User: The target is a DUF3791 domain-containing protein from Bacillota, possibly a single domain of it. What site does my nanobody face?

Target: MNKKSEIVFMQVRLLRLASEEWHMPIQKVNILFDQYGILKFIEDCYDVFHMEGDYAVFDEIKTLLKNKGVDVSAEII

Starting nanobody: EVQLVESGGGVVQPGGSLRLSCVASRISFDIGFMAWYRQTPGNQRDWLATILSSGRQYYADSVKGRFTVSRDNAKNTVYLQMNSLRPEDTALYYCRDFYRGYWGQGTLVTVSS

Computed backbone of the complex, before any changes:
Amino acid sequence: MNKKSEIVFMQVRLLRLASEEWHMPIQKVNILFDQYGILKFIEDCYDVFHMEGDYAVFDEIKTLLKNKGVDVSAEII
Amino acid sequence: EVQLVESGGGVVQPGGSLRLSCVASRISFDIGFMAWYRQTPGNQRDWLATILSSGRQYYADSVKGRFTVSRDNAKNTVYLQMNSLRPEDTALYYCRDFYRGYWGQGTLVTVSS
């Protein structure tokens, strides 16, 4: 069952990375990721994303949010 | 509304080649993160190839070395060059836009002698 565990570990790493990069509490990051389907996006793309570094995956997440019109700076406070 | 339109499917002999196109009509921004899938009746869609917003490309083992994904951002188009086609490549081929969640309607590829 290692693939399911690997996906969850990547999802958690990206939640933590986003919390650190945006200076946003992880609970708020989780709400944002859930609202825009980011955890599912990571799962759906895992076969590709596991070959990338976490910062490259984060860049794709930021691009996805930008394309959906999400302004993360409004969420920092 | 914005749609993904696949084309280039058809009937080809084993060992032949086809180039599929996926045009993102009426989208005014980057086509970004695109993938190709295929589906046979009664089965789930199988991932084949992905091109990231960076231009980096990934392939399923079943098509590596035979298929090439590429992109022309000026035309909002993603291509799948399929070489050395085999009968098991017969399927309905879809493109997918991961950022917007769109799927195309598919283009049929039939490989038979």
């Amino acid at each position: 069952m290692n693939k399911k565990s690997e996906i969850v570990f990547m999802q958690v790493r990206l939640l933590r990375l986003a919390s650190e990069e945006w200076h946003m509490p992880i609970q708020k990051v989780n709400i944002l990721f859930d609202q825009y389907g980011i955890l599912k996006f990571i799962e759906d793309c895992y076969d590709v994303f596991h070959m990338e570094g976490d910062y490259a995956v984060f860049d794709e997440i930021k691009t996805l949010l930008k394309n959906k019109g999400v302004d993360v700076s409004a969420e920092i406070i | 509304e914005v749609q993904l339109v696949e084309s280039g499917g058809g009937v080809v002999q084993p060992g032949g080649s086809l180039r599929l196109s996926c045009v993102a009509s009426r989208i005014s921004f980057d086509i970004g993160f695109m993938a190709w899938y295929r589906q046979t009746p009664g089965n789930q869609r199988d991932w084949l190839a992905t091109i990231l917003s960076s231009g980096r490309q990934y392939y399923a083992d079943s098509v590596k070395g035979r298929f090439t994904v590429s992109r022309d951002n000026a035309k909002n188009t993603v291509y799948l060059q399929m070489n050395s086609l085999r009968p098991e490549d017969t399927a309905l081929y879809y493109c997918r836009d991961f950022y917007r969640g769109y799927w195309g309607q598919g283009t049929l590829v039939t490989v038979s002698s």

Advisor: The site is mostly helical, with a nonpolar patch around target Phe41, Cys45, Val48 and Phe49, and acidic side chains at Asp44, Glu52 and Glu60. Every structure and binding effect here is computed rather than measured. Numbering is sequential along each chain, without an antibody scheme.

User: What does p.Arg56Tyr do in the binder's CDR2, where arginine forms a salt bridge with target Glu52?

Advisor: Predicted affinity is lower, so the start remains the reference, the best design so far and the basis for further replacements. No reliable pose emerges, but losing the charge pair is a likely cause.

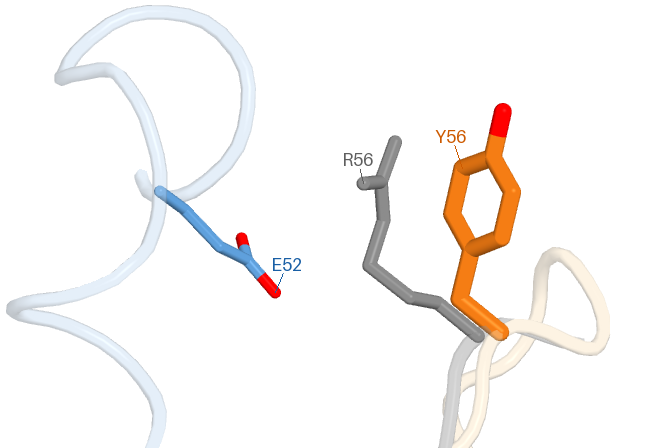
Binder p.Arg56Tyr is shown by target Glu52, with the old side chain gray, the new one orange and target residues blue. Dashes in these pictures mark polar contacts in a single prediction; the description keeps to bonds found in a majority of the models.

User: How about p.Arg56Met with p.Phe98Ile? Arg56 pairs with target Glu52, and Phe98 in CDR3 rests against target Cys45.

Advisor: This design ranks lower and cannot be placed with confidence. Methionine cannot form the salt bridge, though either replacement could be responsible.

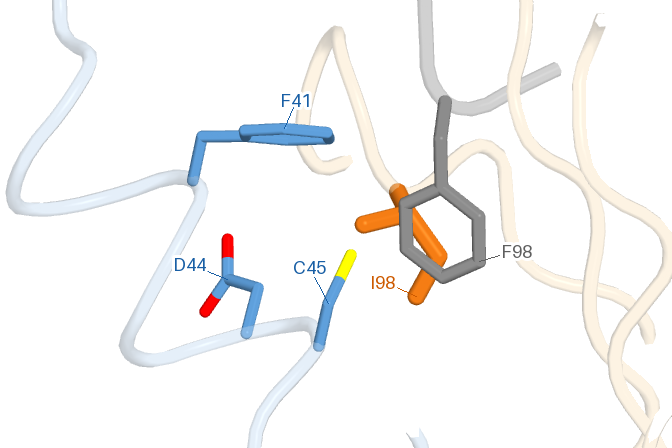
Binder p.Phe98Ile appears with target Phe41, Asp44 and Cys45.

User: And p.Phe29Tyr with p.Tyr58His? Phe29 in CDR1 has no steady partner, while Tyr58 in CDR2 lies against target Val48, Met51 and Glu52, hydrogen-bonding to the glutamate.

Advisor: The pair comes out far ahead in the prediction and becomes the reference. Tyr29 reaches target Asn67, and His58 keeps Met51 and the hydrogen bond. Binder Phe33 gains target Val48 and Glu60, binder Leu52 gains Glu60, and framework Trp47 loses Val48. The smaller histidine may let the loops settle differently, but this design alone cannot divide the credit.

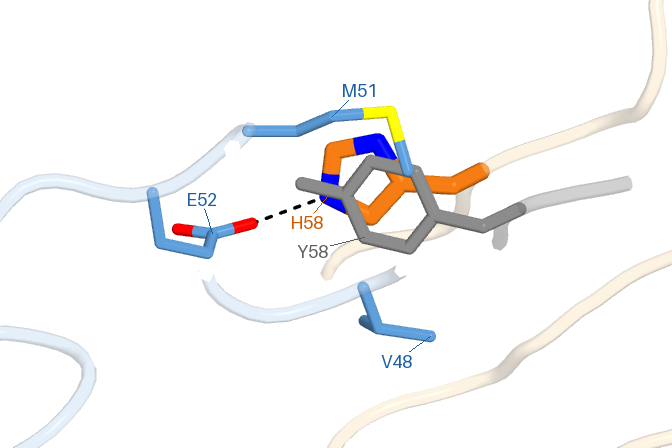
Binder p.Tyr58His is drawn with target Val48, Met51 and Glu52.

User: What about p.Phe33Asp with p.Arg56Gln? Phe33 in CDR1 covers the target's nonpolar patch and Glu60, and Arg56 pairs with Glu52.

Advisor: It is predicted to bind far worse, with no dependable pose. Burying a carboxylate in that patch while giving up a salt bridge is probably costly.

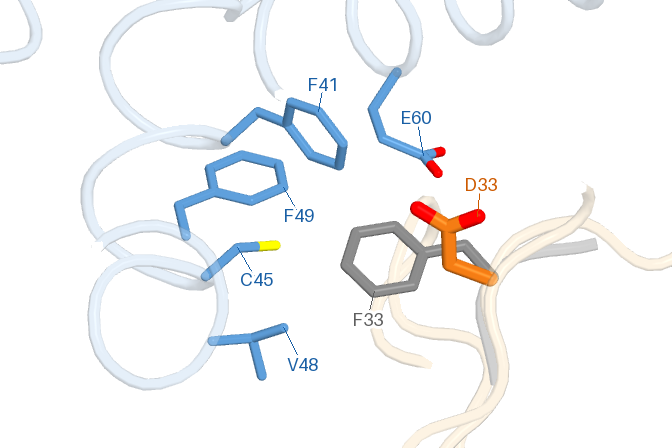
Binder p.Phe33Asp is laid onto the earlier pose among target Phe41, Cys45, Val48, Phe49 and Glu60.

User: Leu52 in CDR2 touches target Glu52 and Glu60. What happens with p.Leu52Pro?

Advisor: The design ranks far lower. Its contacts are uncertain, but proline restricts the backbone and lacks an amide hydrogen, so it may distort the loop.

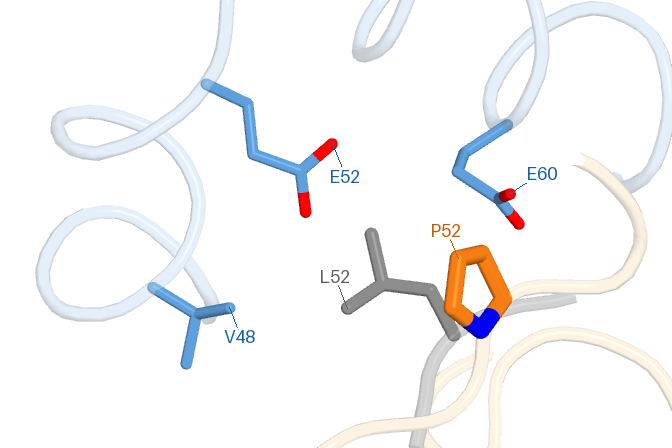
Binder p.Leu52Pro is shown near target Val48, Glu52 and Glu60.

User: And p.Ser54Arg, at a CDR2 serine that only grazes target Glu60?

Advisor: Predicted affinity is about unchanged, so the reference keeps serine. The arginine lies against target Asp59 and forms a salt bridge, whose benefit may be offset by shedding water and immobilizing a long side chain.

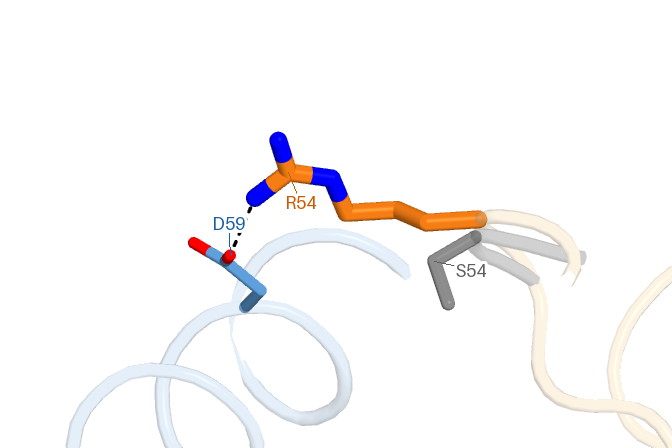
Binder p.Ser54Arg appears beside target Asp59.

User: What of p.Tyr29Leu with p.Arg56Lys? Tyr29 touches target Asn67, and Arg56 both leans on and pairs with Glu52.

Advisor: This design comes out behind in the prediction. Leu29 has no lasting contact, and Lys56 keeps the salt bridge without the packing. Either loss could matter, even with the charge preserved.

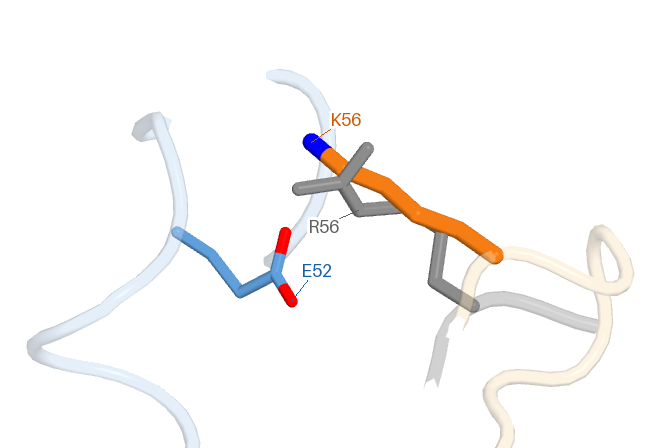
Binder p.Arg56Lys is drawn with target Glu52.

User: Suppose p.Phe33Glu comes with p.Tyr99Arg. Phe33 covers the nonpolar patch, while Tyr99 in CDR3 contacts target Phe41, Thr63 and Leu64 and hydrogen-bonds to Glu60.

Advisor: Predicted affinity is far lower, and the pose is unresolved. Both replacements bring charge to largely nonpolar surfaces, which probably cannot compensate for the water those groups lose.

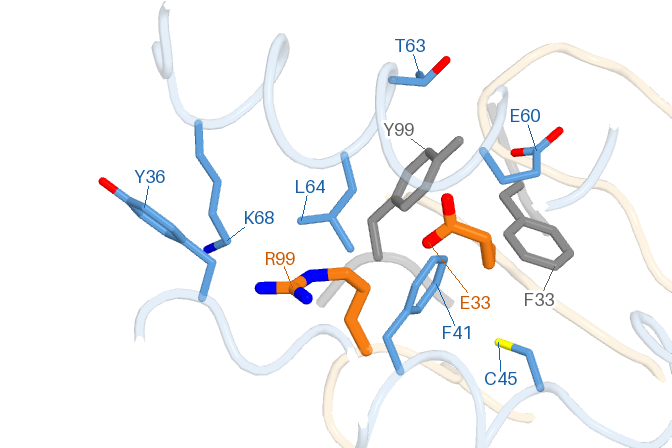
Binder p.Tyr99Arg and p.Phe33Glu are shown with target residues including Phe41, Cys45, Glu60, Thr63 and Leu64.

User: What does p.Tyr99Lys do alone, where the ring meets target Phe41, Thr63 and Leu64?

Advisor: It ranks far lower, without a trustworthy pose. Although target Glu60 is nearby, a possible charge pair seems a poor substitute for the ring's broad surface.

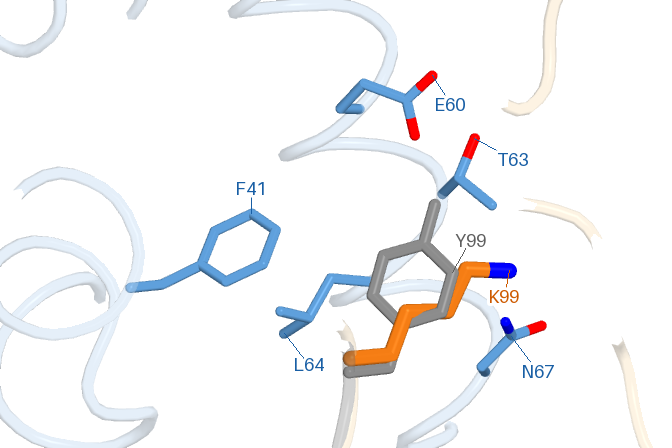
Binder p.Tyr99Lys appears with target Phe41, Glu60, Thr63, Leu64 and Asn67.

User: His58 touches target Met51 and hydrogen-bonds to Glu52. How does the reversal, p.His58Tyr, fare?

Advisor: It is predicted to bind worse, so histidine stays. Tyrosine recovers its packing against target Val48 and Glu52, but binder Tyr29 loses Asn67 and binder Phe33 loses Val48. This isolates a benefit of histidine, perhaps because the larger ring interferes with contacts elsewhere.

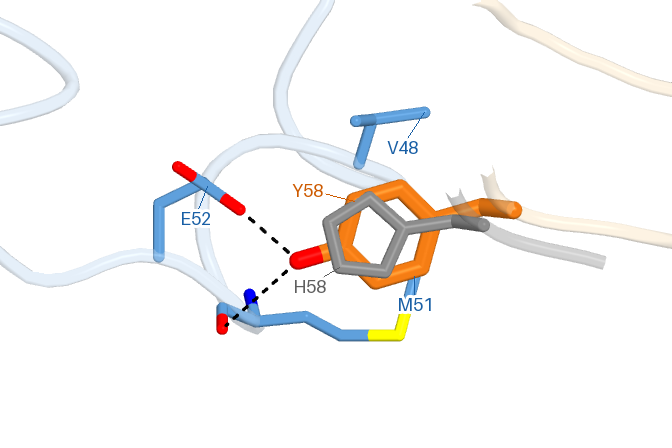
Binder p.His58Tyr is shown against target Val48, Met51 and Glu52.

User: And p.Phe33Tyr, adding a hydroxyl to the ring that contacts the nonpolar patch and target Glu60?

Advisor: The design ranks lower. Tyr33 retains target Cys45, Val48 and Phe49 but loses Phe41 and Glu60, suggesting little tolerance for added length or polarity.

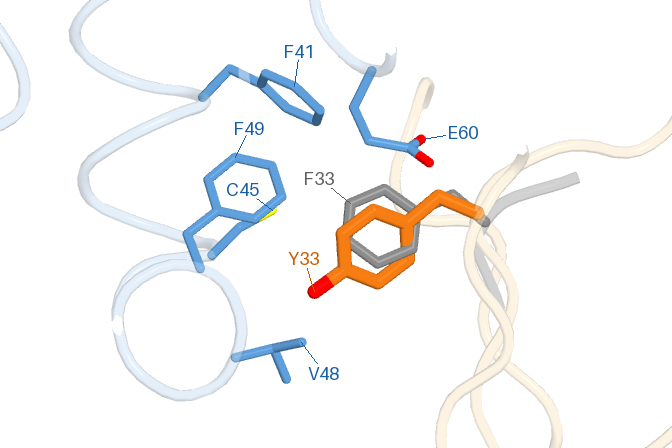
Binder p.Phe33Tyr is drawn among target Phe41, Cys45, Val48, Phe49 and Glu60.

User: What about p.Tyr29Met with p.Leu52Asp? Tyr29 meets target Asn67, and Leu52 lies against Glu52 and Glu60.

Advisor: The prediction puts it far behind, with no clear placement. Those glutamates would plausibly repel aspartate, although losing the tyrosine may contribute.

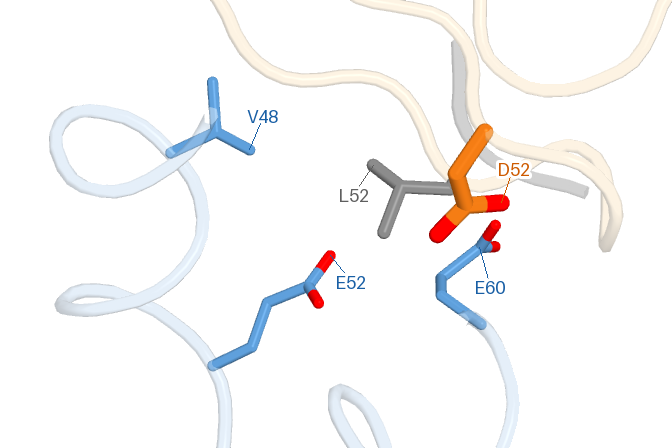
Binder p.Leu52Asp appears near target Val48, Glu52 and Glu60.

User: How does p.Ser53Thr with p.Arg56Leu do? Ser53 in CDR2 hydrogen-bonds to target Glu60 through backbone and side chain, and Arg56 pairs with Glu52.

Advisor: Predicted affinity is far lower, and the geometry is uncertain. Leucine removes the charge pair, and threonine's extra methyl might disturb the hydrogen bonds, but their effects are not separated.

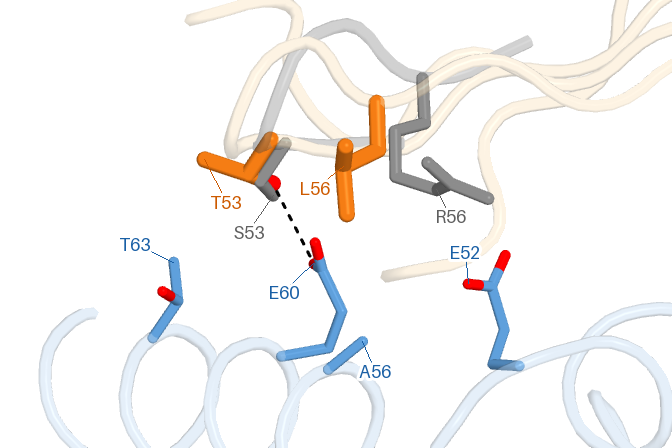
Binder p.Ser53Thr and p.Arg56Leu are shown with target Glu52, Ala56, Glu60 and Thr63.

User: And p.Tyr99Phe? The tyrosine sits on target Phe41, Thr63 and Leu64 and hydrogen-bonds to Glu60.

Advisor: This design is predicted to bind better and becomes the reference. Phe99 keeps the packing without the hydrogen bond. The ring seems to be what matters, and the hydroxyl may cost more to take out of water than its bond repays.

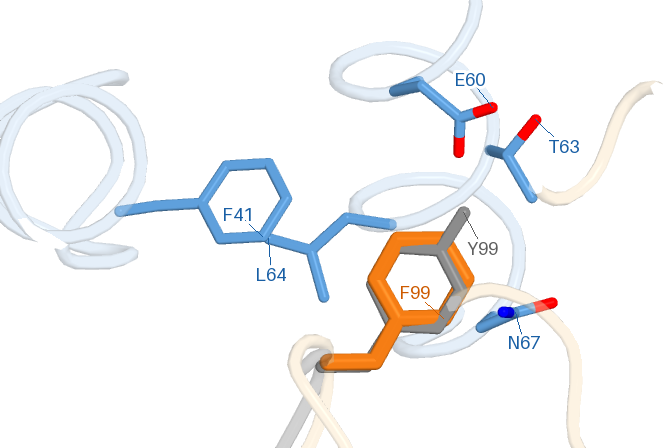
Binder p.Tyr99Phe is drawn with target Phe41, Glu60, Thr63, Leu64 and Asn67.

User: Gln57 in CDR2 has no consistent target contact. What does p.Gln57Thr change?

Advisor: It ranks about level, and the reference keeps glutamine. Threonine finds no steady partner either, which probably explains the indifference.

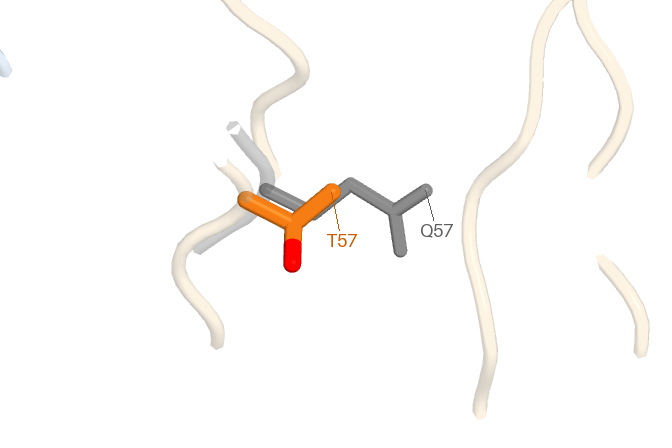
Binder p.Gln57Thr is shown with no target residue close enough to draw.

User: What about p.Arg96Leu with p.Phe99Lys in CDR3? Arg96 now only brushes target Asp44, while Phe99 rests on Phe41, Thr63 and Leu64.

Advisor: It comes out far behind in the prediction and lacks a convincing pose. That fits the earlier lysine at binder position 99, leaving the role of Arg96 unsettled.

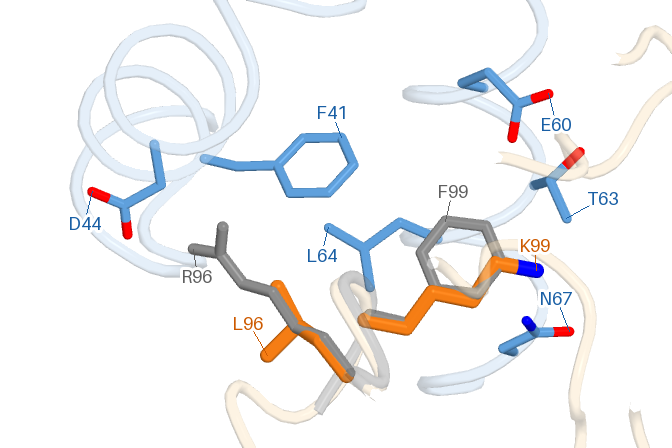
Binder p.Phe99Lys and p.Arg96Leu are laid onto the earlier pose by target Phe41, Asp44, Glu60, Thr63, Leu64 and Asn67.

User: And p.Phe33Tyr together with p.Arg56Tyr? Phe33 currently touches target Phe41, Cys45 and Phe49, and Arg56 bridges to Glu52.

Advisor: The combination ranks far lower, with no reliable arrangement. Each replacement is unfavorable alone in an earlier design, so their penalties plausibly accumulate.

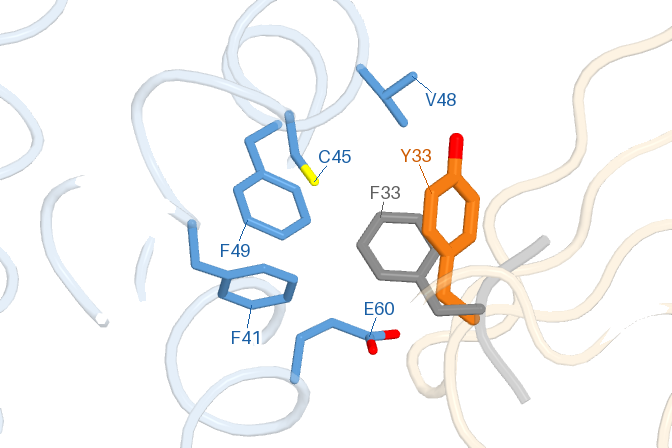
Binder p.Phe33Tyr appears with target Phe41, Cys45, Val48, Phe49 and Glu60.

User: What happens with p.Phe98Asn and p.Gly101Asp in CDR3? Phe98 contacts target Cys45 and Val48, and Gly101 has no stable partner.

Advisor: Predicted affinity is higher, and both replacements enter the reference. Asn98 only skims target Phe41 and Cys45, while Asp101 sits near the like-charged target Asp44. Target Val48 gains binder Leu52 but loses Phe33, and binder Trp47 loses a contact with target Met51. These contacts do not explain the gain.

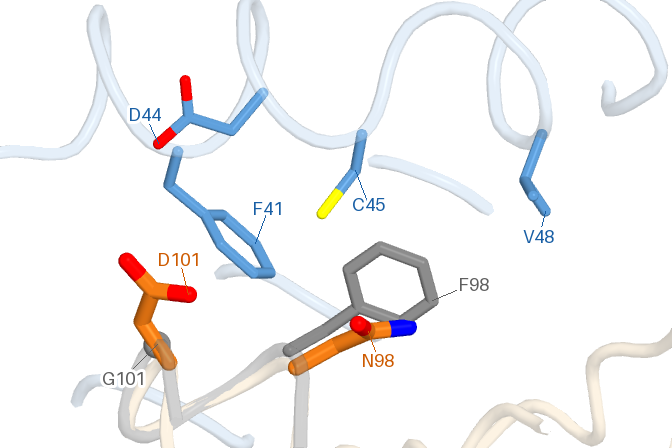
Binder p.Phe98Asn and p.Gly101Asp are drawn with target Phe41, Asp44, Cys45 and Val48.

User: How about p.Phe33Met, where the ring touches target Phe41, Cys45 and Phe49?

Advisor: It ranks higher and becomes the reference. Met33 keeps those partners and adds target Val48 and Glu60. Binder Asp30 gains a backbone hydrogen bond to target Asn67, binder Ser53 meets Thr63, and target Val48 trades binder Leu52 for His58. A flexible nonpolar chain may follow this surface more closely than a rigid ring.

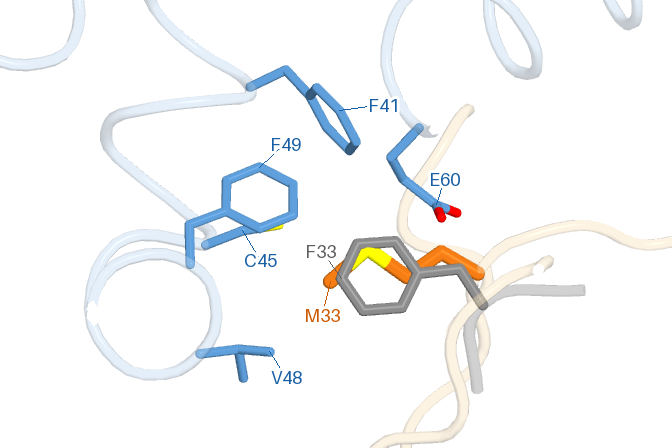
Binder p.Phe33Met is shown among target Phe41, Cys45, Val48, Phe49 and Glu60.

User: Which design is best overall?

Advisor: The one carrying p.Phe29Tyr, p.Phe33Met, p.Tyr58His, p.Phe98Asn, p.Tyr99Phe and p.Gly101Asp. It is predicted to bind far better than the start, with a confidently modelled interface.

Final nanobody: EVQLVESGGGVVQPGGSLRLSCVASRISYDIGMMAWYRQTPGNQRDWLATILSSGRQHYADSVKGRFTVSRDNAKNTVYLQMNSLRPEDTALYYCRDNFRDYWGQGTLVTVSS

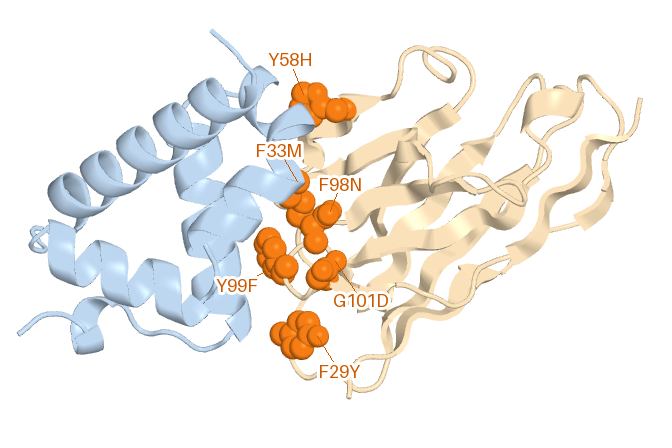
The whole complex shows the target in pale blue and the binder in pale orange, with side chains that differ from the start as orange spheres.

User: What does this target want from a binder?

Advisor: The predictions favor nonpolar side chains at binder positions 33 and 99: methionine on the target patch around Cys45, and phenylalanine against Phe41, Thr63 and Leu64. In CDR2 they favor Arg56 and the compact His58 at target Glu52, with Leu52 and Ser53 retained by Glu60. Binder Tyr29, Asp30 and Arg100 meet target Asn67 in the final model, though their individual worth is unknown, and Asn98 and Asp101 are supported only as a pair.

They disfavor charge at binder positions 33 and 99, tyrosine at 33, proline or aspartate at 52, and replacing Arg56, although several of these lessons rest on paired replacements.